# A minibinder at the surface of a Lactobacillus maturase

The target is a maturase from Lactobacillus, possibly a single domain of it.

Target sequence: MEKCFDTVNHDKLISIIRERVNNKTTLHLIRSFLKAGIMEDGLVKPNKIRVPQGGPLSPILSKLYNKIRELLCRRKAAAQPLSLVFTKVNQVVRGWINYFKIGGMKYFLFKFGQWLRHKIRVVIIKQWKLPRRIYTNLMRINKTLKCNFSDEDIHKVANTRLGWYKRSTGYVVNFLLSPKVLGISKADRPGLVDPLEYYLSRR

Starting binder: NEEELFQEFLEALEDYKDALLDEDYDPDEVQESLEEVIIAVIDIFQSIKDEKEARRKARELIRKFLQMRREVREEWAQ

Here is the predicted structure of the unmutated complex.
């Protein structure tokens, strides 16, 4: 399987550095880090990435993805209450669907929904942060839903050395933070919109 | 404090490695995880007041990043 795509946006990295670095010593050190580790010998060889060229819908679809991507940037989203994150995401997704009520969008919105929920799960797990909190929250959900994952199943997820992305794609997390669970409104946050379900309800 | 920042770096680095090696390659995750590595590195550097200590820490972070890079390249070479 070929995994060599140059997808890293260096302008975004430079923007982060400009925004966050506040002294010359740090600037010098981060430049050294980038030169040694990232810029001189990239992990991904240049490759021509063929993005499917849709007709007039491609810019519209890209705008939806980009807007949600900005909202769910995990460093920003993890620092906000989930109530605000879900509210903002719901507003963007519902607004987009209402404005661009385009036929034939079932498959796209199904896939977008899967991607959206994965991004949300990453944010949730990162907000829990500590293995103890991840374990406690997943075990609570496990018991409430009567899912019967063992203590060992939950403990492995909470204490794995995998990164946030991989930890959030596992079977346990996907099952416990299911589309239905994420979609249920709670006292402290609204339910997450299901883009396909919403689209179908608005036809 | 310093140990929390270093742990955040290690978690971000592992996340970046996992994103690079994922069978369902996702360029958004690769980009975001790398951004988190950069932020963690910046935060570590800015937490250290002594310039000599900061340069020593920088060499440590570079070594860990390069080790991760070697591991990814070895996996890709298979």
């Amino acid at each position: 399987m070929e995994k060599c795509f140059d997808t890293v946006n260096h302008d975004k990295l430079i923007s982060i550095i400009r925004e966050r670095v506040n002294n010359k010593t740090t600037l010098h050190l981060i430049r050294s880090f980038l030169k040694a580790g990232i810029m001189e010998d990239g992990l991904v060889k240049p490759n021509k990435i063929r993005v499917p060229q849709g007709g007039p819908l491609s810019p519209i679809l890209s705008k939806l993805y980009n807007k949600i991507r900005e909202l769910l940037c995990r460093r920003k989203a993890a620092a906000q209450p989930l109530s605000l994150v879900f509210t903002k995401v719901n507003q963007v997704v519902r607004g987009w669907i209402n404005y661009f009520k385009i036929g034939g969008m079932k498959y796209f919105l199904f896939k977008f929904g899967q991607w959206l929920r994965h991004k949300i799960r990453v944010v949730i797990i990162k907000q829990w942060k500590l293995p103890r909190r991840i374990y406690t929250n997943l075990m609570r959900i496990n018991k409430t839903l009567k899912c019967n994952f063992s203590d060992e199943d939950i403990h492995k997820v909470a204490n794995t050395r995998l990164g946030w992305y991989k930890r959030s794609t596992g079977y346990v997390v996907n099952f416990l933070l299911s589309p239905k669970v994420l979609g249920i409104s709670k006292a402290d946050r609204p339910g997450l919109v299901d883009p396909l379900e919403y689209y179908l309800s608005r036809r | 404090n310093e140990e929390e920042l270093f742990q955040e770096f290690l978690e971000a680095l592992e996340d970046y490695k996992d994103a690079l090696l994922d069978e369902d390659y996702d360029p958004d995750e690769v980009q975001e995880s790398l951004e988190e590595v950069i932020i963690a590195v910046i935060d570590i550097f800015q937490s250290i007041k002594d310039e000599k200590e900061a340069r020593r820490k920088a060499r440590e972070l570079i070594r860990k990043f390069l080790q991760m890079r070697r591991e990814v390249r070895e996996e890709w070479a298979q």

All structures and binding effects described here are computed predictions, not measurements.

## Helix 1 and its neighbors

Round 1 applies Asp15Glu + Tyr16Phe + Arg69Asn to the starting binder, the first parent. Asp15 pairs with target Arg74 and hydrogen-bonds to the backbone of target Trp164 and Tyr165; Tyr16 touches target Leu43; Arg69 pairs with target Asp41. The swaps are predicted to weaken binding greatly. No reliable bound arrangement emerges, so the cause cannot be traced.

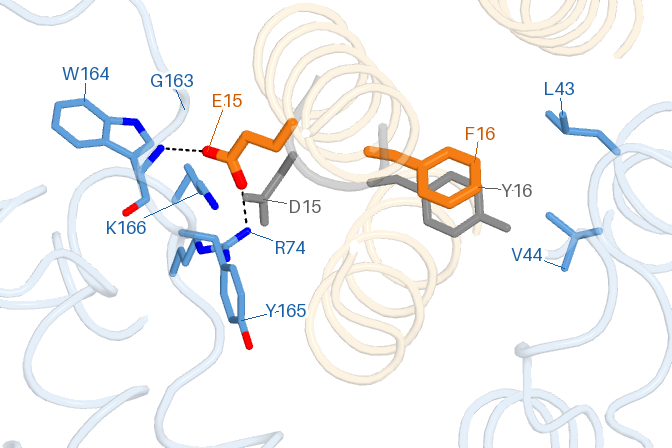
Asp15Glu and Tyr16Phe near target Leu43, Arg74 and Trp164, with old side chains gray, new ones orange and target residues blue. Only one of the repeated predictions is pictured each time, with dashes for its possible hydrogen bonds; a bond that most other predictions lack is treated as absent in the text.

Round 2 is Asp18Glu + Val30Pro + Leu61Met. Asp18 contacts target Gly163 and Lys166, Val30 grazes target Val8, and Leu61 meets target Phe33. Weaker binding is predicted. Glu18 and Met61 keep their partners, while Pro30 has none; proline, lacking a backbone amide hydrogen, may disturb helix 2.

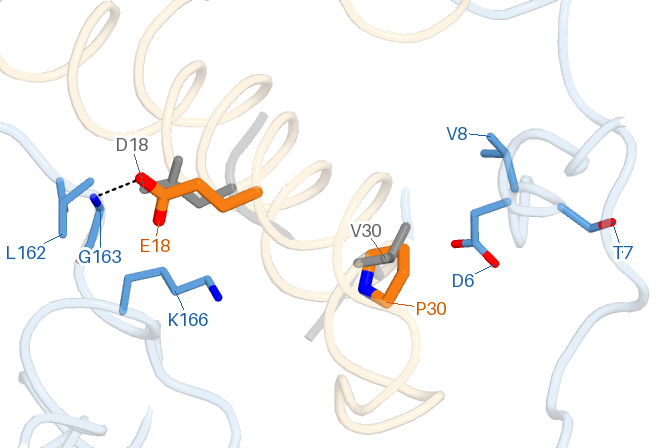
Asp18Glu and Val30Pro near target Val8, Gly163 and Lys166.

In round 3, Glu14Met + Asp43Glu + Arg69Tyr replaces residues contacting target Leu162 and Gly163, Arg20, and Gly37 and Asp41, respectively. This is predicted to weaken binding. Met14 retains only Gly163, and Glu43 switches to target Arg75. Tyr69 rests on target Leu43 without arginine's salt bridge or backbone hydrogen bond, a plausible cost.

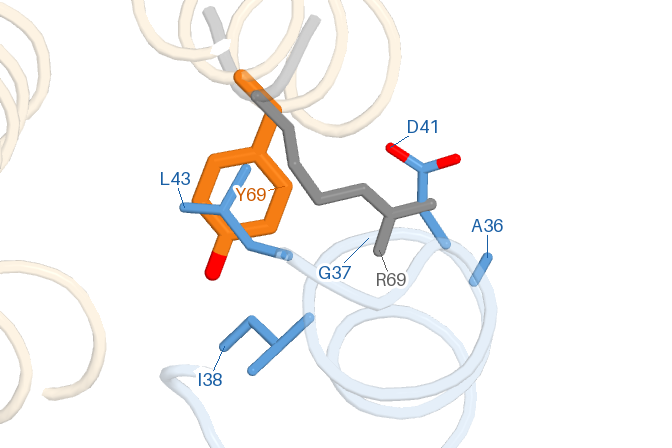
Arg69Tyr near target Gly37, Asp41 and Leu43.

Round 4 brings Glu14Gln + Asp24Glu. Glu14 lies against target Leu162 and Gly163, and Asp24 skims target Tyr165. The pair is predicted to strengthen binding and joins the parent. Gln14 keeps Gly163, Glu24 has no stable partner, and salt bridges form from binder Glu8 and Glu11 to target Lys126 and from binder Asp22 to target Lys166. These also appeared in round 3, so they alone cannot explain the gain.

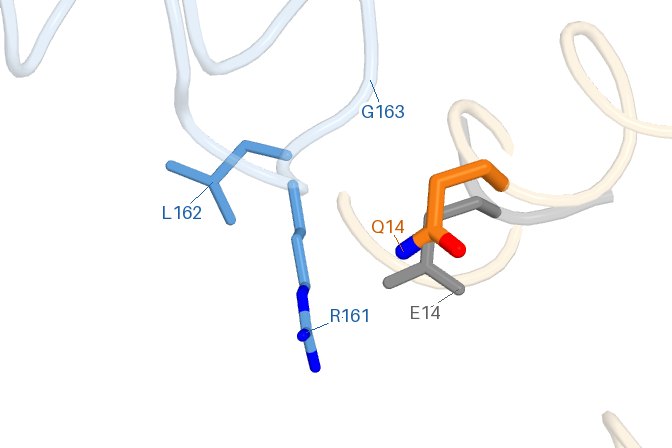
Glu14Gln beside target Arg161, Leu162 and Gly163.

Round 5 tests Asp18Ser + Glu23Gln + Leu66Thr. Asp18 touches target Leu162, Gly163 and Lys166, Glu23 is free, and Leu66 brushes target Ala36 and Gly37. Predicted binding weakens. The shorter Ser18 loses the backbone hydrogen bond to Gly163, and binder Glu29 loses its bridges to target Arg74 and Lys119; either may contribute.

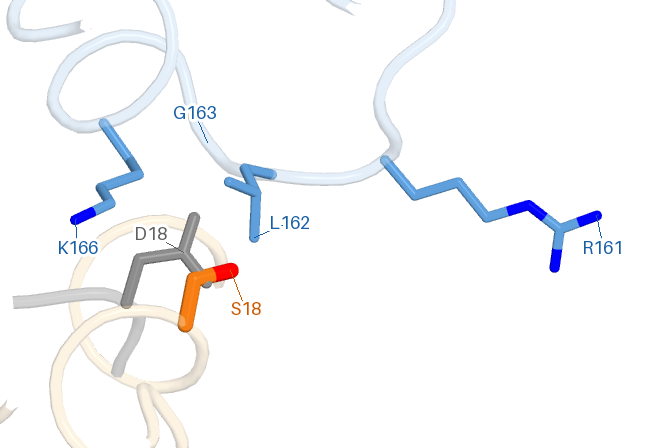
Asp18Ser near target Leu162, Gly163 and Lys166.

## The faces of helices 2 and 3

Round 6 combines Glu35Arg + Val72Gln + Arg73Gln. The old residues contact target Lys12 and Ile16, Leu43, and Asp41, respectively. The combination is predicted to weaken binding. Both glutamines disengage, and Arg35, though paired with target Glu70, approaches target Arg20, where like charges probably repel.

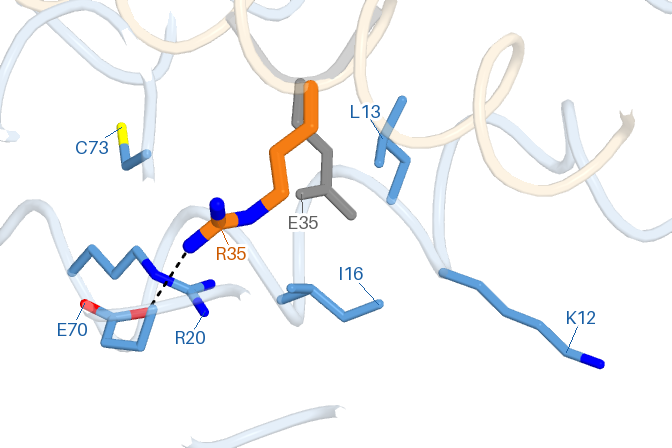
Glu35Arg among target Lys12, Ile16, Arg20 and Glu70.

Round 7 introduces Ile39Glu + Phe65Leu + Trp76Arg. Ile39 leans on target Ile16 and Arg20, Phe65 on target Phe33, Gly37 and Ile38, and Trp76 on target Leu43 through Lys45. Binding is predicted to strengthen, and all three swaps enter the parent.

Glu39 keeps Ile16 and forms salt bridges with target Arg20 and Arg75, plausibly suiting this basic patch better than isoleucine. Leu65 fits against Phe33, Ala36 and Ile38. Arg76 hydrogen-bonds to the backbone of target Gly42 and Leu43, despite the nearby positive Lys45. No swap can take sole credit.

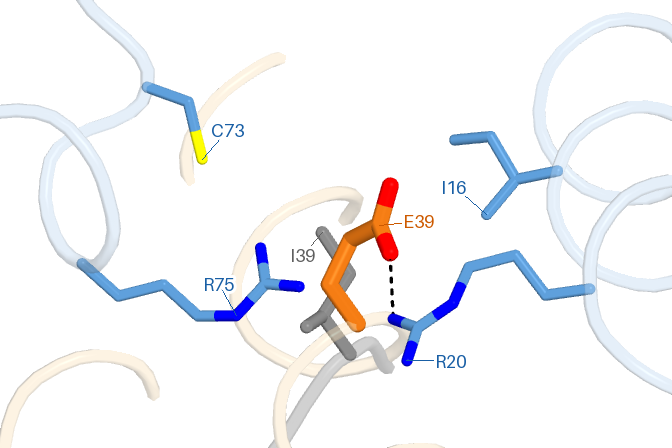
Ile39Glu near target Ile16, Arg20 and Arg75.

Round 8, Glu8Asp + Glu11Asp + Glu29Asp, shortens three acids. Glu8 pairs with target Lys126; Glu11 with target Lys126 and Lys129, also contacting Trp164; Glu29 with target Arg74 and Lys119. Much weaker binding is predicted. Asp8 shifts to Lys129, Asp11 only grazes Trp164, and Asp29 loses Lys119. With charge unchanged, reach is the likely problem.

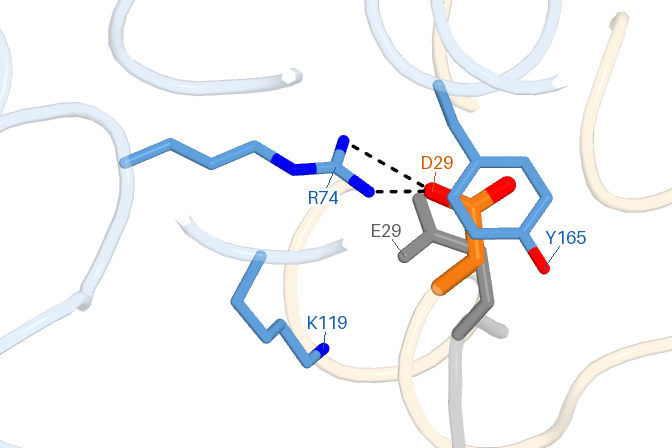
Glu29Asp near target Arg74, Lys119 and Tyr165.

Round 9 makes Ala54Asp + Val72Ala, where Ala54 skims target Leu29 and Val72 touches target Leu43. The pair is predicted to weaken binding. Asp54 brushes target Asn23 and Ala72 still reaches Leu43. Binder Glu39 loses target Arg75, but the local contacts offer no clear explanation.

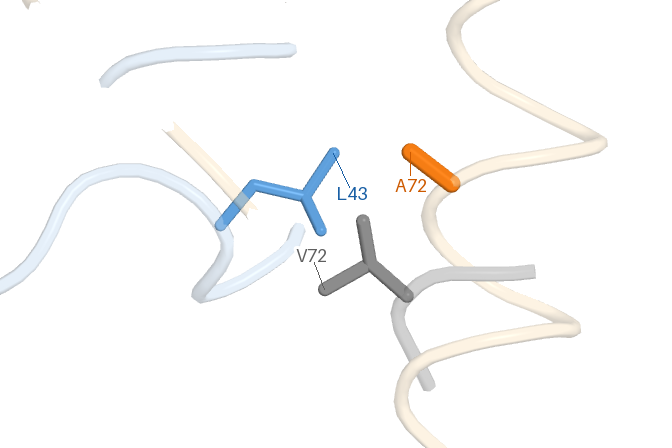
Val72Ala beside target Leu43.

In round 10, Tyr25Phe + Arg76Ile alters residues that hydrogen-bond to the target backbone, at Lys45 and at Gly42 and Leu43, respectively. Predicted binding weakens. Phe25 moves to target Cys4, and Ile76 hardly meets the target. Neither side chain can donate a hydrogen bond, which probably loosens the hold on this loop.

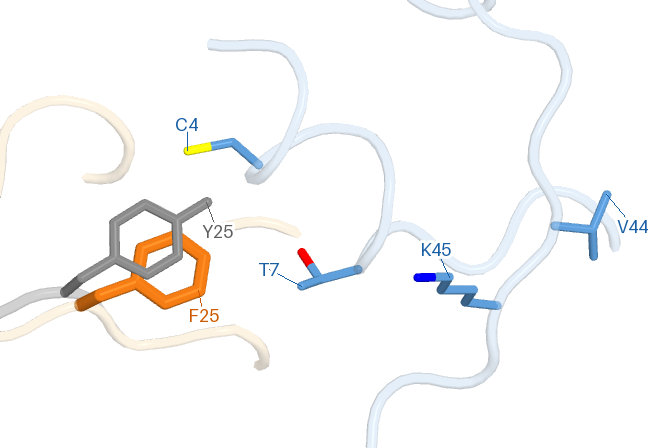
Tyr25Phe near target Cys4, Thr7, Val44 and Lys45.

## Charged edges and the Phe33 patch

Round 11 is Glu8Ala + Arg69Tyr. Glu8 pairs with target Lys126, while Arg69 now pairs with target Glu40 and hydrogen-bonds to the backbone of target Ala36. The swaps are predicted to weaken binding sharply. Ala8 disengages, and Tyr69 lies against target Gly37, Glu40 and Leu43. As in round 3, ring contact may be a poor substitute for arginine's polar bonds.

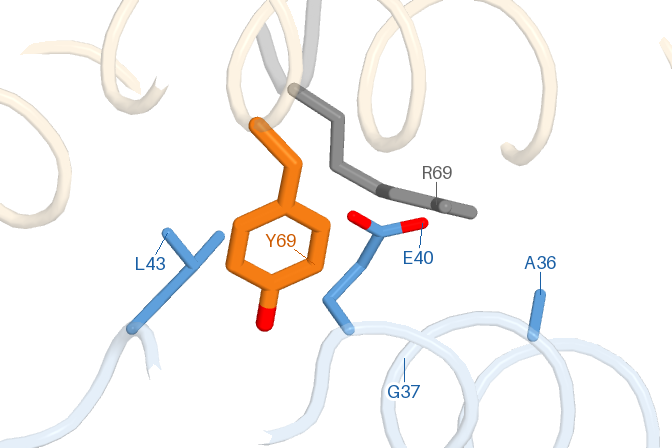
Arg69Tyr near target Ala36, Gly37, Glu40 and Leu43.

Round 12 tries Glu11Gln + Glu29Val + Val41Ile. Glu11 bridges target Lys126 and Lys129, Glu29 bridges target Arg74 and Lys119, and Val41 touches target Phe33. Binding is predicted to weaken greatly. The complex is too uncertain to read contacts from, though removing acids that face basic residues is a plausible cause.

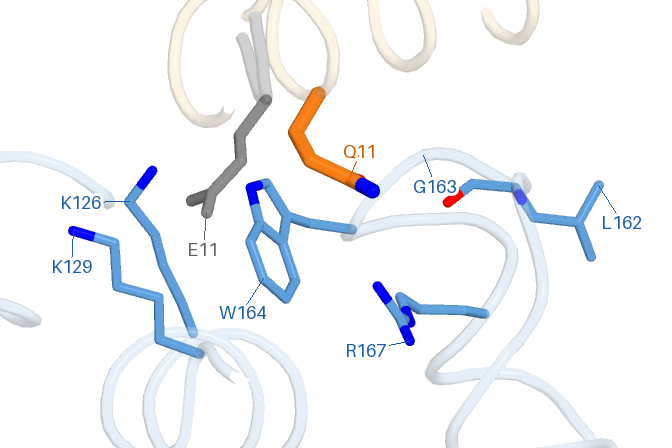
Glu11Gln near target Lys126, Lys129 and Trp164.

Round 13 applies Glu8Ile + Leu20Ile + Ser33Gln. Glu8 pairs with target Lys126, Leu20 covers target Leu43 and Val44, and Ser33 grazes target Arg74. Far weaker binding is predicted. Gln33 gains a hydrogen bond to Arg74, but Ile20 disengages and Ile8 moves to target Arg75. Losing the Glu8–Lys126 pair, as in rounds 8 and 11, may matter.

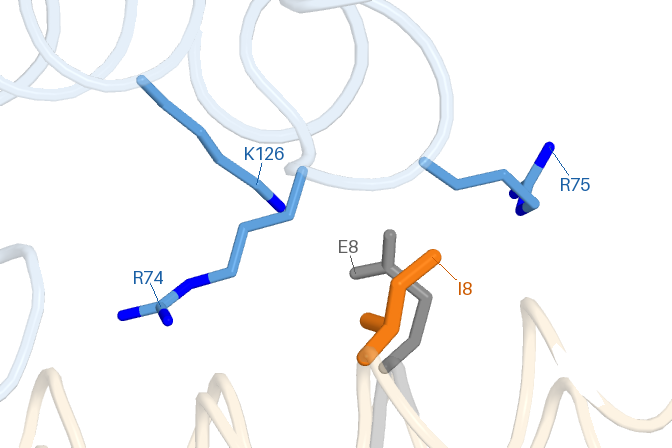
Glu8Ile near target Arg74, Arg75 and Lys126.

Round 14 combines Phe9Tyr + Asp22Ala + Ala54Lys, at residues that touch target Phe33, pair with target Lys166 and skim target Leu29, respectively. Predicted binding is essentially unchanged, and the parent stays. Tyr9 keeps Phe33, Ala22 loses its partner, and Lys54 rests on Leu29 while hydrogen-bonding to target Thr26. Gains and losses may cancel.

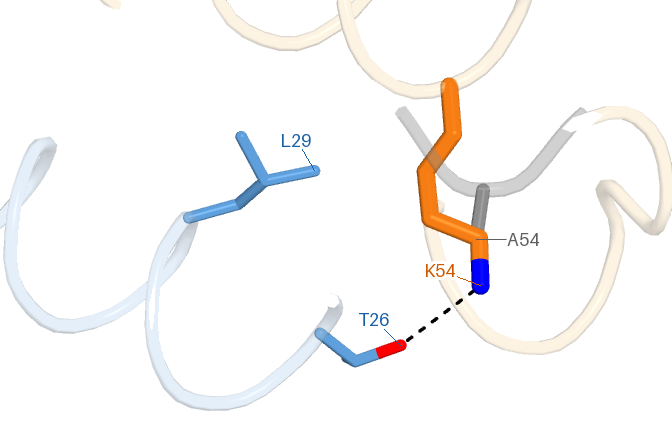
Ala54Lys beside target Thr26 and Leu29.

Round 15 is Asp15Glu + Glu35Ala. Asp15 binds target Arg74 and the Trp164 and Tyr165 backbone; Glu35 pairs with target Lys12 and lies along Leu13 and Ile16. The pair is predicted to weaken binding severely. Glu15 loses the Tyr165 hydrogen bond, and Ala35 trades its partners for target Cys4. Aspartate's shorter reach may fit position 15 better, although neither this round nor round 1 isolates it.

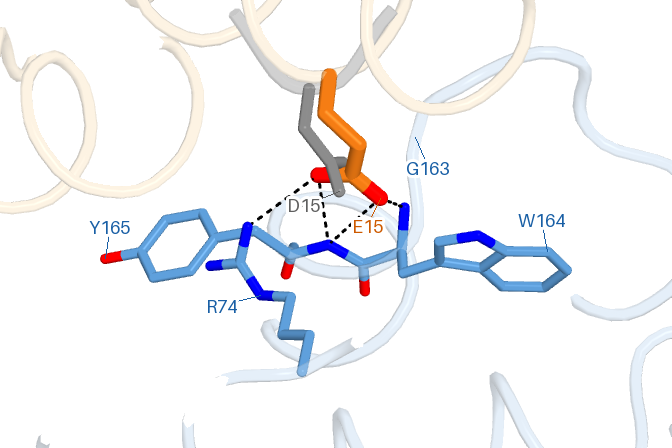
Asp15Glu near target Arg74, Gly163, Trp164 and Tyr165.

In round 16, Asp28Trp + Glu29Val + Asp43Tyr replaces acids that brush target Arg69, bridge target Arg74 and Lys119, and bridge target Arg20 and Arg75, respectively. Much weaker binding is predicted. Trp28 meets target Tyr65, Val29 retains only target Tyr165, and Tyr43 hydrogen-bonds to Arg20. These contacts apparently cannot replace the salt bridges.

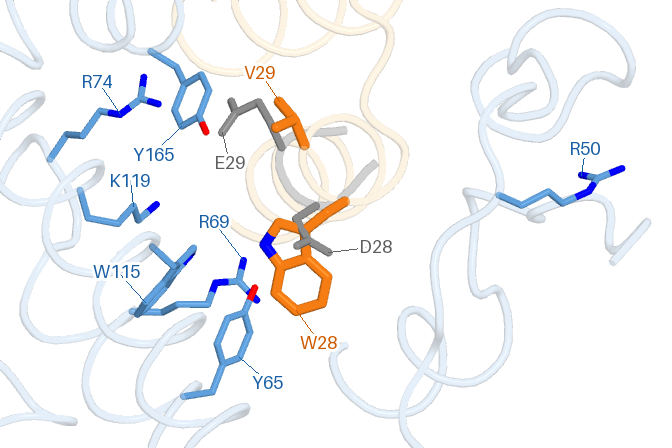
Asp28Trp and Glu29Val near target Tyr65, Arg74, Lys119 and Tyr165.

Round 17 tests Phe9Leu + Gln14Leu, where Phe9 touches target Phe33 and Gln14 touches target Gly163. The swaps are predicted to weaken binding greatly. Leu14 adds target Leu162, but Leu9 loses Phe33. Since Tyr9 kept that contact in round 14, an aromatic ring may be needed to reach it.

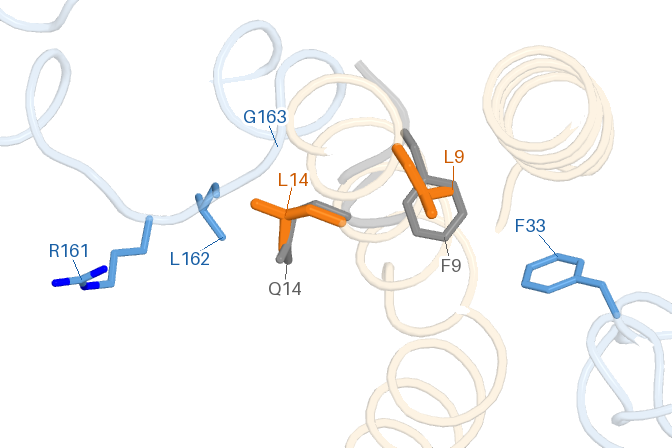
Gln14Leu and Phe9Leu near target Phe33, Leu162 and Gly163.

## The whole interface

The best design is the round 7 parent, carrying Glu14Gln + Asp24Glu + Ile39Glu + Phe65Leu + Trp76Arg. It is predicted to bind far more strongly than the starting binder, through a confidently modelled interface.

Final binder: NEEELFQEFLEALQDYKDALLDEEYDPDEVQESLEEVIEAVIDIFQSIKDEKEARRKARELIRKLLQMRREVREERAQ

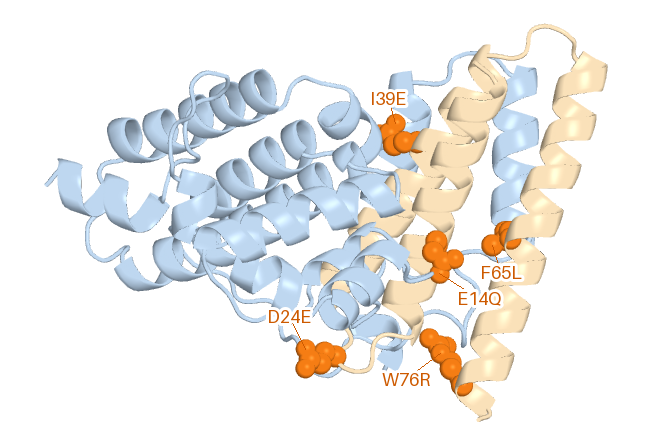
The final complex, with the target pale blue, the binder pale orange and side chains that differ from the start as orange spheres.

The predictions favor a nonpolar center bordered by well-placed charges, though every swap was judged in combination. Binder Phe9, Val37, Val41, Leu61, Ile62 and Leu65 surround target Phe33, with an aromatic ring apparently preferred at position 9. Binder Leu34, Ile38, Ile42 and Phe45 extend this hydrophobic face, while Leu20 and Val72 cover target Leu43.

Against the target's lysines and arginines, the predictions favor glutamate at binder positions 8, 11, 29, 35 and 39, and aspartate at 15, 18 and 43. Along the target's stretch from Ala36 to Lys45, they favor hydrogen-bond donors: binder Tyr25, Arg69 and Arg76. They disfavor shortening or neutralizing the interface glutamates, lengthening Asp15, placing a positive charge at position 35, introducing proline into helix 2, and trading salt bridges or backbone hydrogen bonds for nonpolar bulk.